# An antibody Fv against an Anaerovibrio HPr domain-containing protein

The binder covers a surface formed by two helices and their neighbouring loops, where hydrophobic side chains lie among lysines and acidic residues. This surface belongs to an HPr domain-containing protein from Anaerovibrio. Every structure and outcome here is computed, and none comes from measurement.

Target: MQELNLKVLNKPGLHARPAKELVKFNKGIESDVVIKFNGKSANIKSMMAVMALGAKQDAEVTVTIEGPDEADVAKAVTEMFANGFGFPDEL

Starting Fv: VH: QVQLVQSGAEVKKPGSSVKVSCKASGYEFDFYAIHWVRQAPGQGLEWIGVILMLNGKTAYNQKFKGRATITADKSTSTAYMELSSLRSEDTAVYYCARGVGLLITGSGFFNVWGQGTLVTVSS VL: QIQLTQSPSSLSASVGDRVTITCSASSSVRYLYWYQQKPGKAPKAWIYKTSNLESGVPSRFSGSGSGTDYTLTISSLQPEDFATYYCQQSSSYSLTFGGGTKVEIK

Co-folded model of the target and the binder:
């Protein structure tokens, strides 16, 4: 199991665009990825659950990753948060 | 809008090499892997290998290790696959493919494919 | 390297038939993936993580299985479903495909 502490950089927060990218990312990985914020948890397979976290810009979230590819997935998730989930216009 | 466009068909002699290009557009090239897959006429799909743009890591199906070389040029958003010491059984359509999302694990589920490049190896 | 064996290699069926194709892995995998390919075209992403339909895939398709034994089922075959179906396992840096199952309309 990997545990990451990451910061939401996107100005609109973990809204529909980042949430959709997380759902897409989940399709091709074998690990389970869960984002935790303010006592709520969201598996990244669910766009609605991710959005419901209410993680706004600068929110600090905990991400847990568990599975056979967890080390590589942890690196990918770190990069996704750092590059605004591929939306530089939101940074 | 996400596209992978491959170089044209090639006819090669046994013992030579071929280098197929795969130009990407419509997405952030540096954050995805590119996989190469081939299909001999009337046959199934065969994974050749992968390049991860994030760190440049490559991996190959053991069948092709020593003969296949996968590279990329980030400045042109282009991946390449070179196969050396060609034999007649290397005659196939060669595809590049990208997954539905960021793929840095060397795994994938491919929803974007190039159009394919027919490589014919004949004497 | 995990080998995938698809069965049958080909089949003929009538419109409306239930079609089942199998994919057996040489060792356990966590998830299995499926592609549809029509002649002269690149494969299309079809089923991911064993049982989830990719966007645009008709609900008559389903996937199931675990460990080494997996299936793709078409509940009522339609004319547009004739194609070759490939299973794939996605172990990091060691992807393999099944040999394919060609579905032909009788």
């Amino acid at each position: 199991m990997q545990e990451l502490n990451l910061k939401v950089l996107n100005k609109p927060g973990l809204h529909a665009r980042p949430a959709k990218e997380l759902v897409k990312f989940n399709k091709g990985i074998e690990s389970d990825v869960v984002i935790k914020f303010n006592g709520k948890s969201a598996n990244i397979k669910s766009m609605m659950a991710v959005m419901a976290l209410g993680a706004k810009q600068d929110a600090e979230v905990t991400v847990t990753i568990e599975g056979p590819d967890e080390a590589d997935v942890a690196k990918a998730v770190t990069e996704m948060f750092a590059n605004g989930f591929g939306f530089p216009d939101e940074l | 809008q996400v596209q992978l466009v491959q170089s044209g068909a090639e006819v090669k002699k046994p013992g030579s090499s071929v280098k197929v290009s795969c130009k990407a557009s419509g997405y952030e090239f540096d954050f995805y892997a590119i996989h190469w897959v081939r299909q001999a006429p009337g046959q199934g799909l065969e994974w050749i290998g992968v390049i991860l743009m994030l760190n440049g890591k490559t991996a190959y199906n053991q069948k092709f290790k020593g003969r296949a070389t996968i590279t990329a040029d980030k400045s042109t958003s282009t991946a390449y696959m070179e196969l050396s010491s060609l034999r007649s059984e290397d005659t196939a359509v060669y595809y590049c493919a990208r997954g539905v999302g960021l793929l840095i694990t060397g795994s994938g589920f491919f929803n974007v494919w190039g159009q394919g490049t027919l490589v014919t190896v004949s004497s | 390297q995990i080998q995938l064996t698809q069965s049958p290699s080909s089949l003929s069926a009538s419109v409306g038939d239930r079609v089942t194709i199998t994919c057996s892995a040489s060792s356990s995998v966590r998830y299995l993936y499926w592609y549809q390919q029509k002649p002269g075209k690149a494969p299309k992403a079809w089923i991911y993580k064993t049982s989830n339909l990719e966007s645009g895939v008709p609900s008559r398709f389903s996937g199931s299985g675990s460990g080494t034994d997996y299936t793709l089922t078409i509940s009522s075959l339609q004319p547009e479903d004739f194609a070759t179906y490939y299973c794939q396992q996605s172990s990091s840096y060691s992807l393999t495909f099944g040999g394919g199952t060609k579905v032909e309309i009788k």

Binder residues carry H: for the heavy chain or L: for the light chain, and target residues have no prefix. Numbering is sequential along each chain.

At the start, CDR-H3 lies across both helices, touching K24, K27, D72, V73, A76 and M80. The light chain meets the stretch from N26 to D32. Each mutant is built from and compared with the incumbent, the best design so far.

## H:L102Y

What happens when this CDR-H3 leucine becomes a larger, aromatic tyrosine?

Prediction: Computed binding is essentially unchanged. Leucine rests against M80, and tyrosine also reaches F85 and G86. The wider contact brings no clear benefit, so leucine stays.

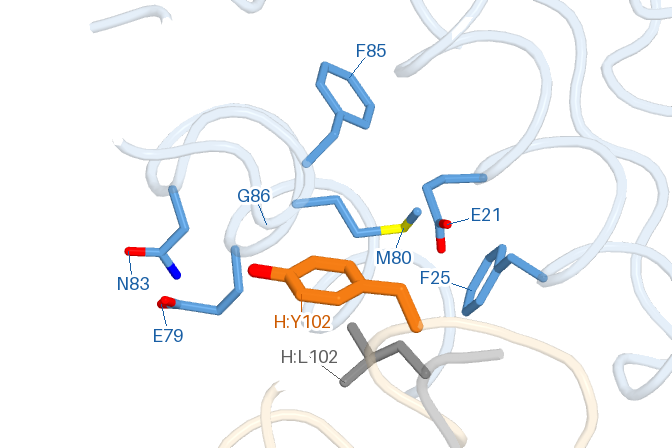
H:L102Y near M80, F85 and G86, with the old side chain gray, the new one orange and target residues blue. Throughout, dashed lines are the polar contacts of just the one model drawn; a bond that most other predictions lack is treated as absent in the text.

## H:L54K

Does a positive charge at this CDR-H2 position make a difference?

Prediction: The modelled interface holds about level, and the incumbent stands. Lysine lies against E79 as leucine does, without forming the salt bridge that their opposite charges might suggest.

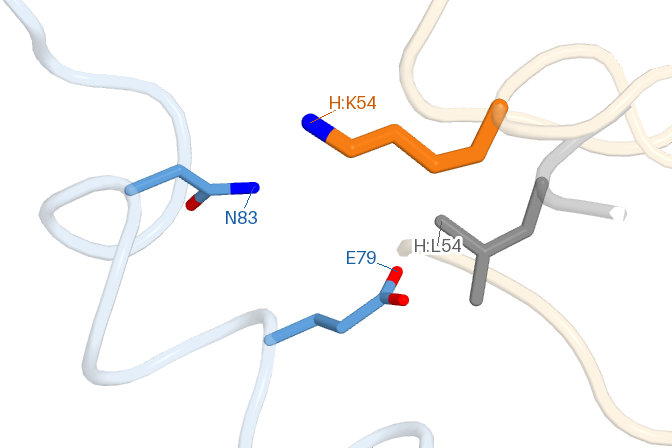
H:L54K with E79 and N83.

## L:R30N

What follows from exchanging a CDR-L1 arginine for asparagine?

Prediction: Computed binding goes down. Arginine forms a salt bridge with D32, hydrogen-bonds to the E30 backbone and touches E30 and P68. Asparagine, probably because it is short and neutral, keeps only the packing against E30. New heavy-chain contacts with G86 and K27 do not compensate, and H:R98 comes near the like-charged K24.

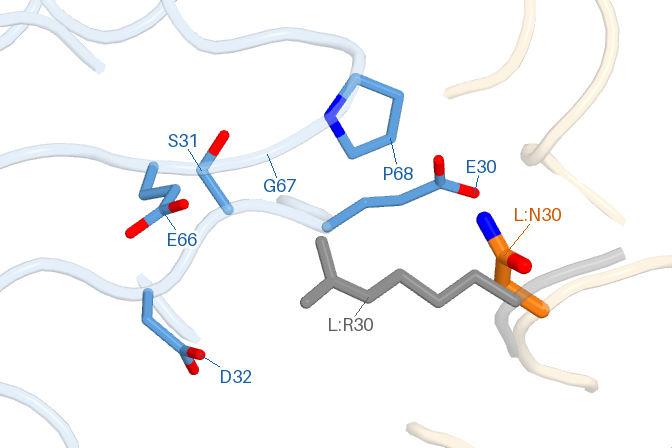
L:R30N with E30, D32 and P68.

## H:M53P

How does the design respond to proline in CDR-H2?

Prediction: The modelled interface improves, making this mutant the incumbent. Neither methionine nor proline steadily touches the target, although H:S107 gains a hydrogen bond to D69. Proline may restrain the loop in a useful shape, but local contacts do not explain the result.

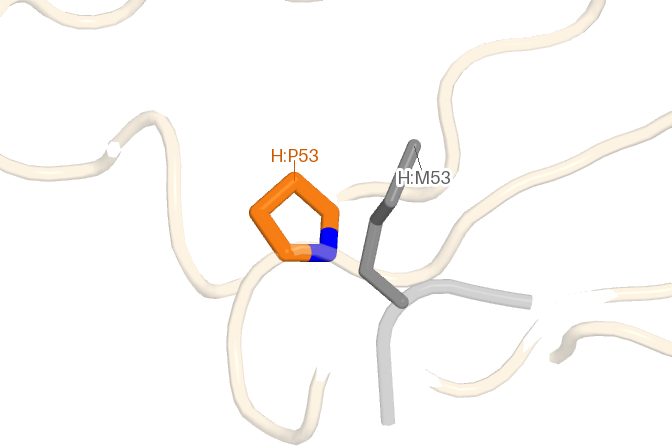
H:M53P, with no target residue near enough to draw.

## L:K49A

What if this CDR-L2 lysine is trimmed to alanine?

Prediction: Computed binding goes down sharply. Lysine hydrogen-bonds to N26 and to the backbones of N26 and I29, while lying against K27. With alanine, the Fv cannot be placed reliably. The lysine amino group plausibly suits the backbone carbonyls exposed where the helix ends.

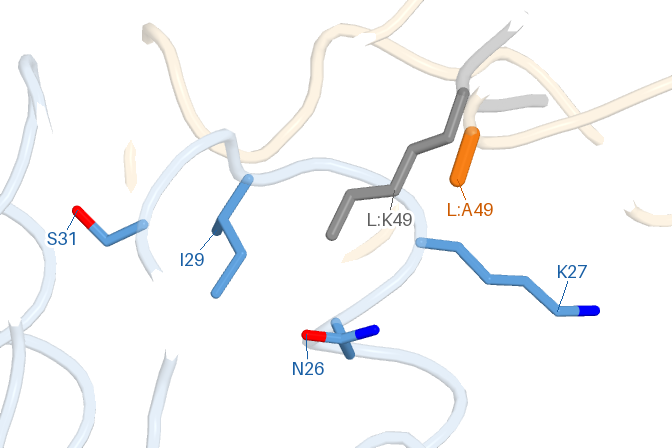
L:K49A with N26, K27 and I29.

## H:L102D and L:Y33T

How do aspartate in CDR-H3 and threonine in CDR-L1 fare together?

Prediction: The modelled interface deteriorates severely, leaving the binding arrangement uncertain. In the incumbent, H:L102 touches A76, E79 and M80, and L:Y33 hydrogen-bonds to the K27 backbone. An acid may be unwelcome beside E79, and threonine may be too short for that bond, but the two effects cannot be separated.

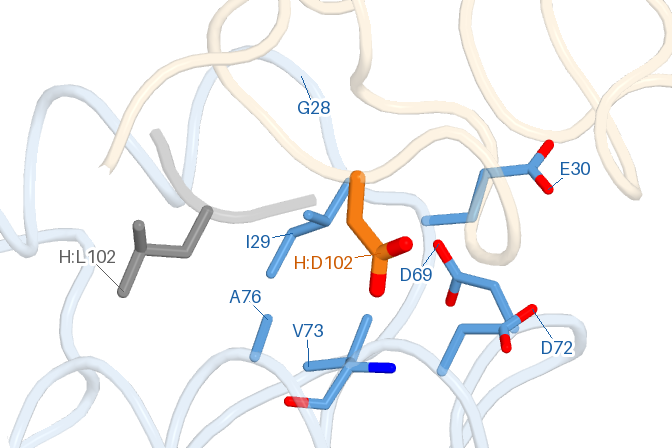
H:L102D, with the mutant overlaid on the earlier pose, near D69, D72, V73 and A76.

## H:F109T and L:K49W

What comes of removing an aromatic side chain from CDR-H3 and adding one to CDR-L2?

Prediction: Computed binding drops a long way, and no dependable complex emerges. The mutations remove the H:F109 ring that rests on K27 and the lysine that bonds to N26 and I29. Given the alanine mutant, losing lysine could be enough, although H:F109T may contribute.

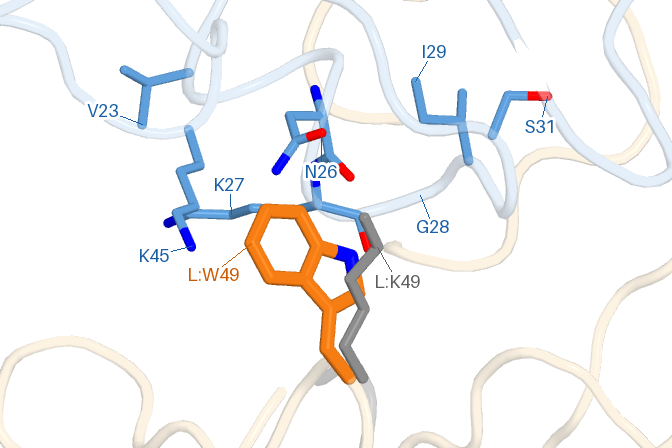
L:K49W, with the mutant overlaid on the earlier pose, near N26, K27 and I29.

## H:S107Y

What does tyrosine do in place of this small CDR-H3 serine?

Prediction: The modelled interface deteriorates. A hydrogen bond to D69 gives way to simple packing, and L:Y33 loses its bond to the K27 backbone. H:L102 gains contact with F85 and H:L103 with E79, but these apparently do not repay the polar losses.

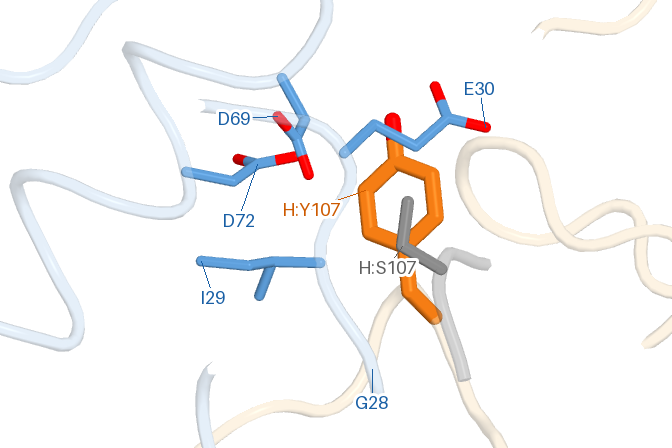
H:S107Y with G28, D69 and D72.

## H:L54S

Does it matter if the CDR-H2 leucine shrinks to serine?

Prediction: Computed binding goes up, and H:L54S joins H:M53P in the incumbent. Leucine only grazes E79 by this stage, and serine makes no lasting contact, while H:F31 gains contact with F85. Since lysine made little difference here, small size may be what lets neighbouring loops settle.

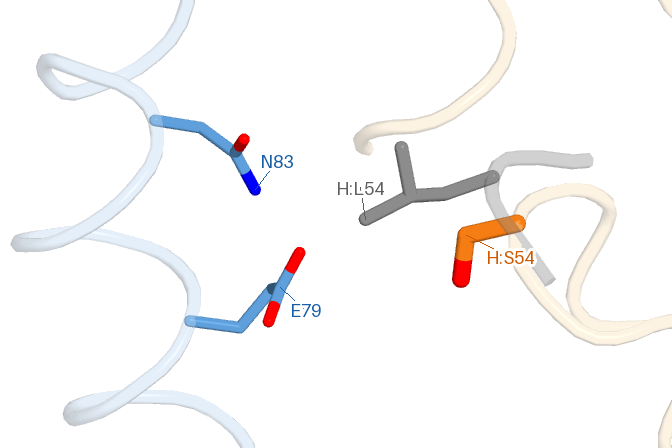
H:L54S with E79 and N83.

## H:R98Q and H:L102Y

What happens when the CDR-H3 tyrosine returns, this time alongside a glutamine?

Prediction: The modelled interface improves, and both mutations are carried forward. H:R98 has no steady partner, whereas H:Q98 hydrogen-bonds to K24. H:Y102 keeps the contacts with A76, E79 and M80 and adds N83. Elsewhere, H:Y32 meets K24 and H:V100 meets F25.

A neutral amide probably suits K24 better than another positive charge does. Tyrosine alone changed little, but that was in an earlier background, so the credit belongs to the pair.

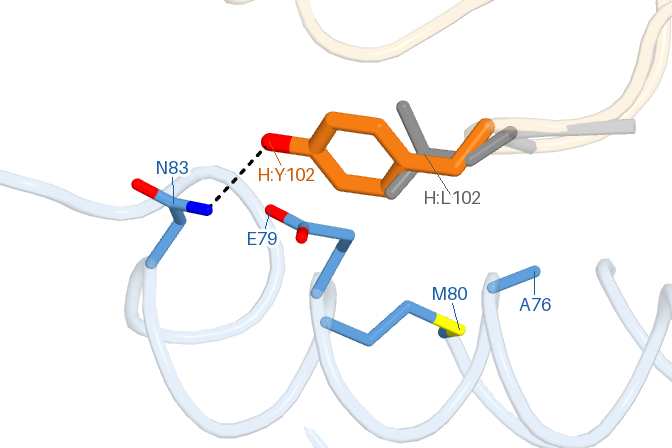
H:L102Y with A76, E79, M80 and N83.

## L:K49S

How does a serine hydroxyl compare with the CDR-L2 lysine?

Prediction: There is a large fall in computed binding. Serine merely brushes N26 and K27, and the hydrogen bonds to N26 and I29 vanish, as does a backbone bond between H:G108 and G28. Polarity without lysine's reach or charge seems insufficient.

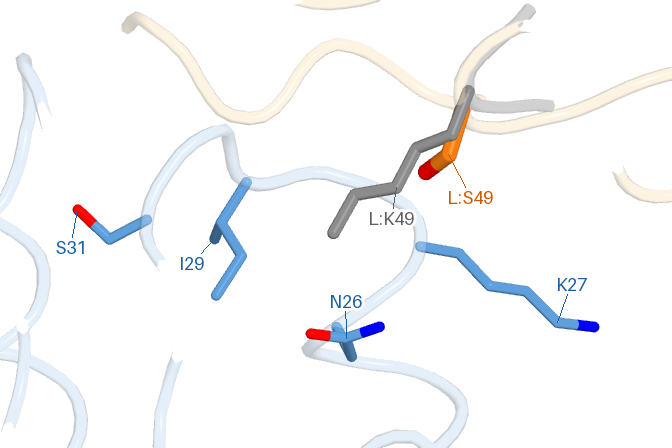
L:K49S with N26, K27 and I29.

## H:S107L and L:Y48V

What is the effect of aliphatic side chains at these CDR-H3 and light-chain framework positions?

Prediction: The modelled interface deteriorates greatly. Serine lightly touches G28 and D69, while leucine packs against D69. Valine, like the tyrosine it replaces, contacts K27. The H:G108 bond to G28 is lost, perhaps because added bulk next door shifts the loop, though either mutation could be responsible.

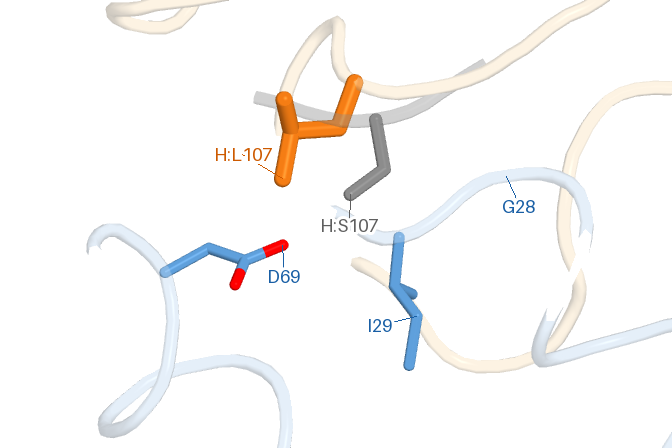
H:S107L with G28, I29 and D69.

## L:Y33D

What if this CDR-L1 tyrosine becomes aspartate?

Prediction: Computed binding goes down steeply. Tyrosine hydrogen-bonds to the K27 backbone, whereas aspartate finds no steady partner. The bonds from H:G108 to G28 and from L:R30 to E30 also disappear, along with the contact between H:L103 and A76. This suggests that the tyrosine helps position both chains.

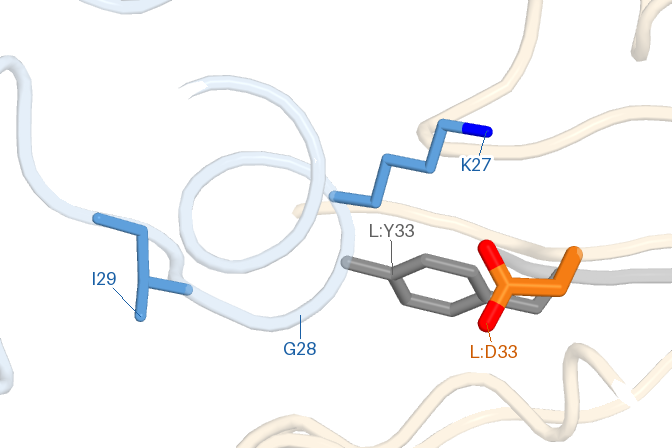
L:Y33D with K27, G28 and I29.

## H:Y32D and H:Y102L

Where does an acid in CDR-H1 lead when paired with a return to leucine in CDR-H3?

Prediction: The modelled interface deteriorates markedly. H:Y32 hydrogen-bonds to E21 and rests on K24; aspartate makes a salt bridge with K24 but sits near the negative E21. H:L102 contacts F25, D69, D72 and V73 in place of tyrosine's partners, and H:Q98 loses its bond to K24. CDR-H3 appears to shift, with neither mutation isolated as the cause.

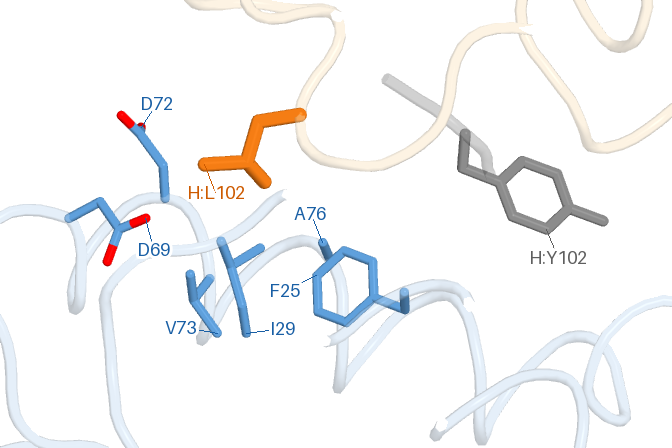
H:Y102L, with the old binder overlaid on the new pose, near F25, D69, D72 and V73.

## H:E28R and L:Y48D

How does a charge reversal in CDR-H1 combine with an acid in the light-chain framework?

Prediction: Computed binding goes down. H:E28 touches G86 and P88, while arginine touches G86 and F87 and bonds to the G86 backbone. L:D48 replaces packing against K27 with a salt bridge. Despite these and other gains, H:Q98 loses K24, H:G108 loses G28 and H:F109 loses K27, which may cost more.

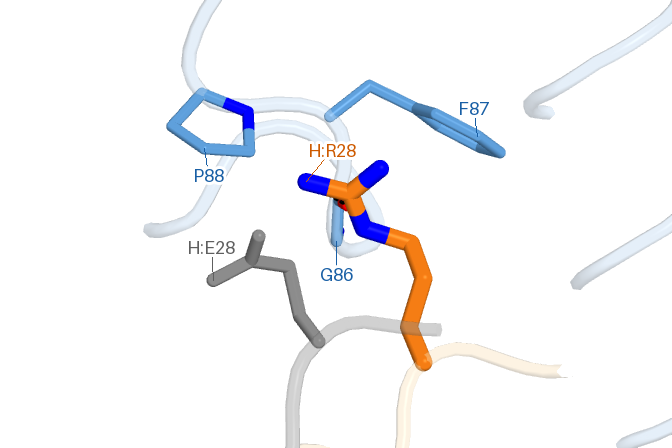
H:E28R with G86, F87 and P88.

## L:K49Y

How does tyrosine, which is both long and polar, fare in place of the CDR-L2 lysine?

Prediction: Computed binding falls heavily, and the Fv has no trustworthy placement. A rigid ring with one hydroxyl presumably cannot reproduce lysine's hydrogen bonds to N26 and I29.

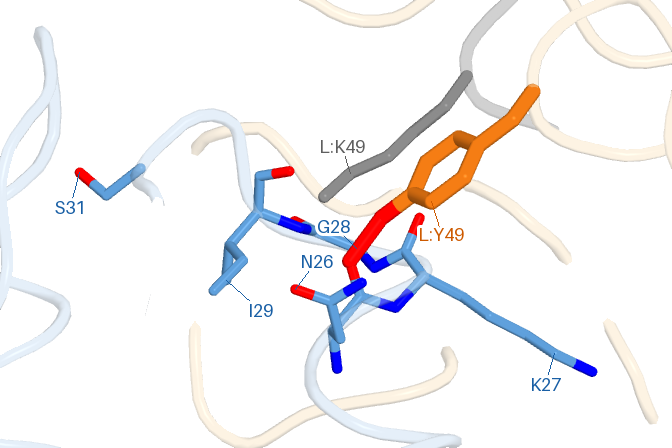
L:K49Y with N26, K27 and I29.

## The design with H:M53P, H:L54S, H:R98Q and H:L102Y

The best design carries these four heavy-chain mutations and the starting light chain. Its interface is modelled with confidence, and its computed binding is far better than that of the start.

Final Fv: VH: QVQLVQSGAEVKKPGSSVKVSCKASGYEFDFYAIHWVRQAPGQGLEWIGVILPSNGKTAYNQKFKGRATITADKSTSTAYMELSSLRSEDTAVYYCAQGVGYLITGSGFFNVWGQGTLVTVSS VL: QIQLTQSPSSLSASVGDRVTITCSASSSVRYLYWYQQKPGKAPKAWIYKTSNLESGVPSRFSGSGSGTDYTLTISSLQPEDFATYYCQQSSSYSLTFGGGTKVEIK

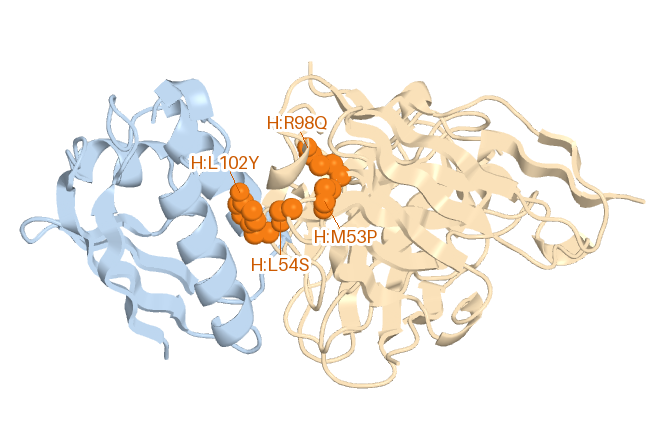
The final complex, with the target pale blue, the binder pale orange and side chains that differ from the start as orange spheres.

## What does this target want from a binder?

The predictions favor, above all, hydrogen bonds to the target backbone from N26 to E30. These come from lysine at L:49, tyrosine at L:33, the backbone of H:G108 and arginine at L:30, which also pairs with D32. Around K27, the preferred design keeps the aromatic H:F109 and L:Y48 and the acidic L:E54, although none is tested alone.

Along the helices, the predictions favor neutral hydrogen-bonding partners for E21 and K24, supplied by H:Y32 and H:Q98. Hydrophobic or aromatic side chains at H:31, H:100, H:102 and H:103 cover F25, A76, M80 and F85. CDR-H2 does best with proline at H:53 and a small serine at H:54, neither in steady contact.

The predictions argue against replacing L:K49, shortening L:Y33 or L:R30, and adding bulk at H:107. Acids at H:32, H:102 and L:48 also look unpromising, though each appears only in a double mutant. In these models, a new salt bridge does not pay when the surrounding hydrogen bonds are lost.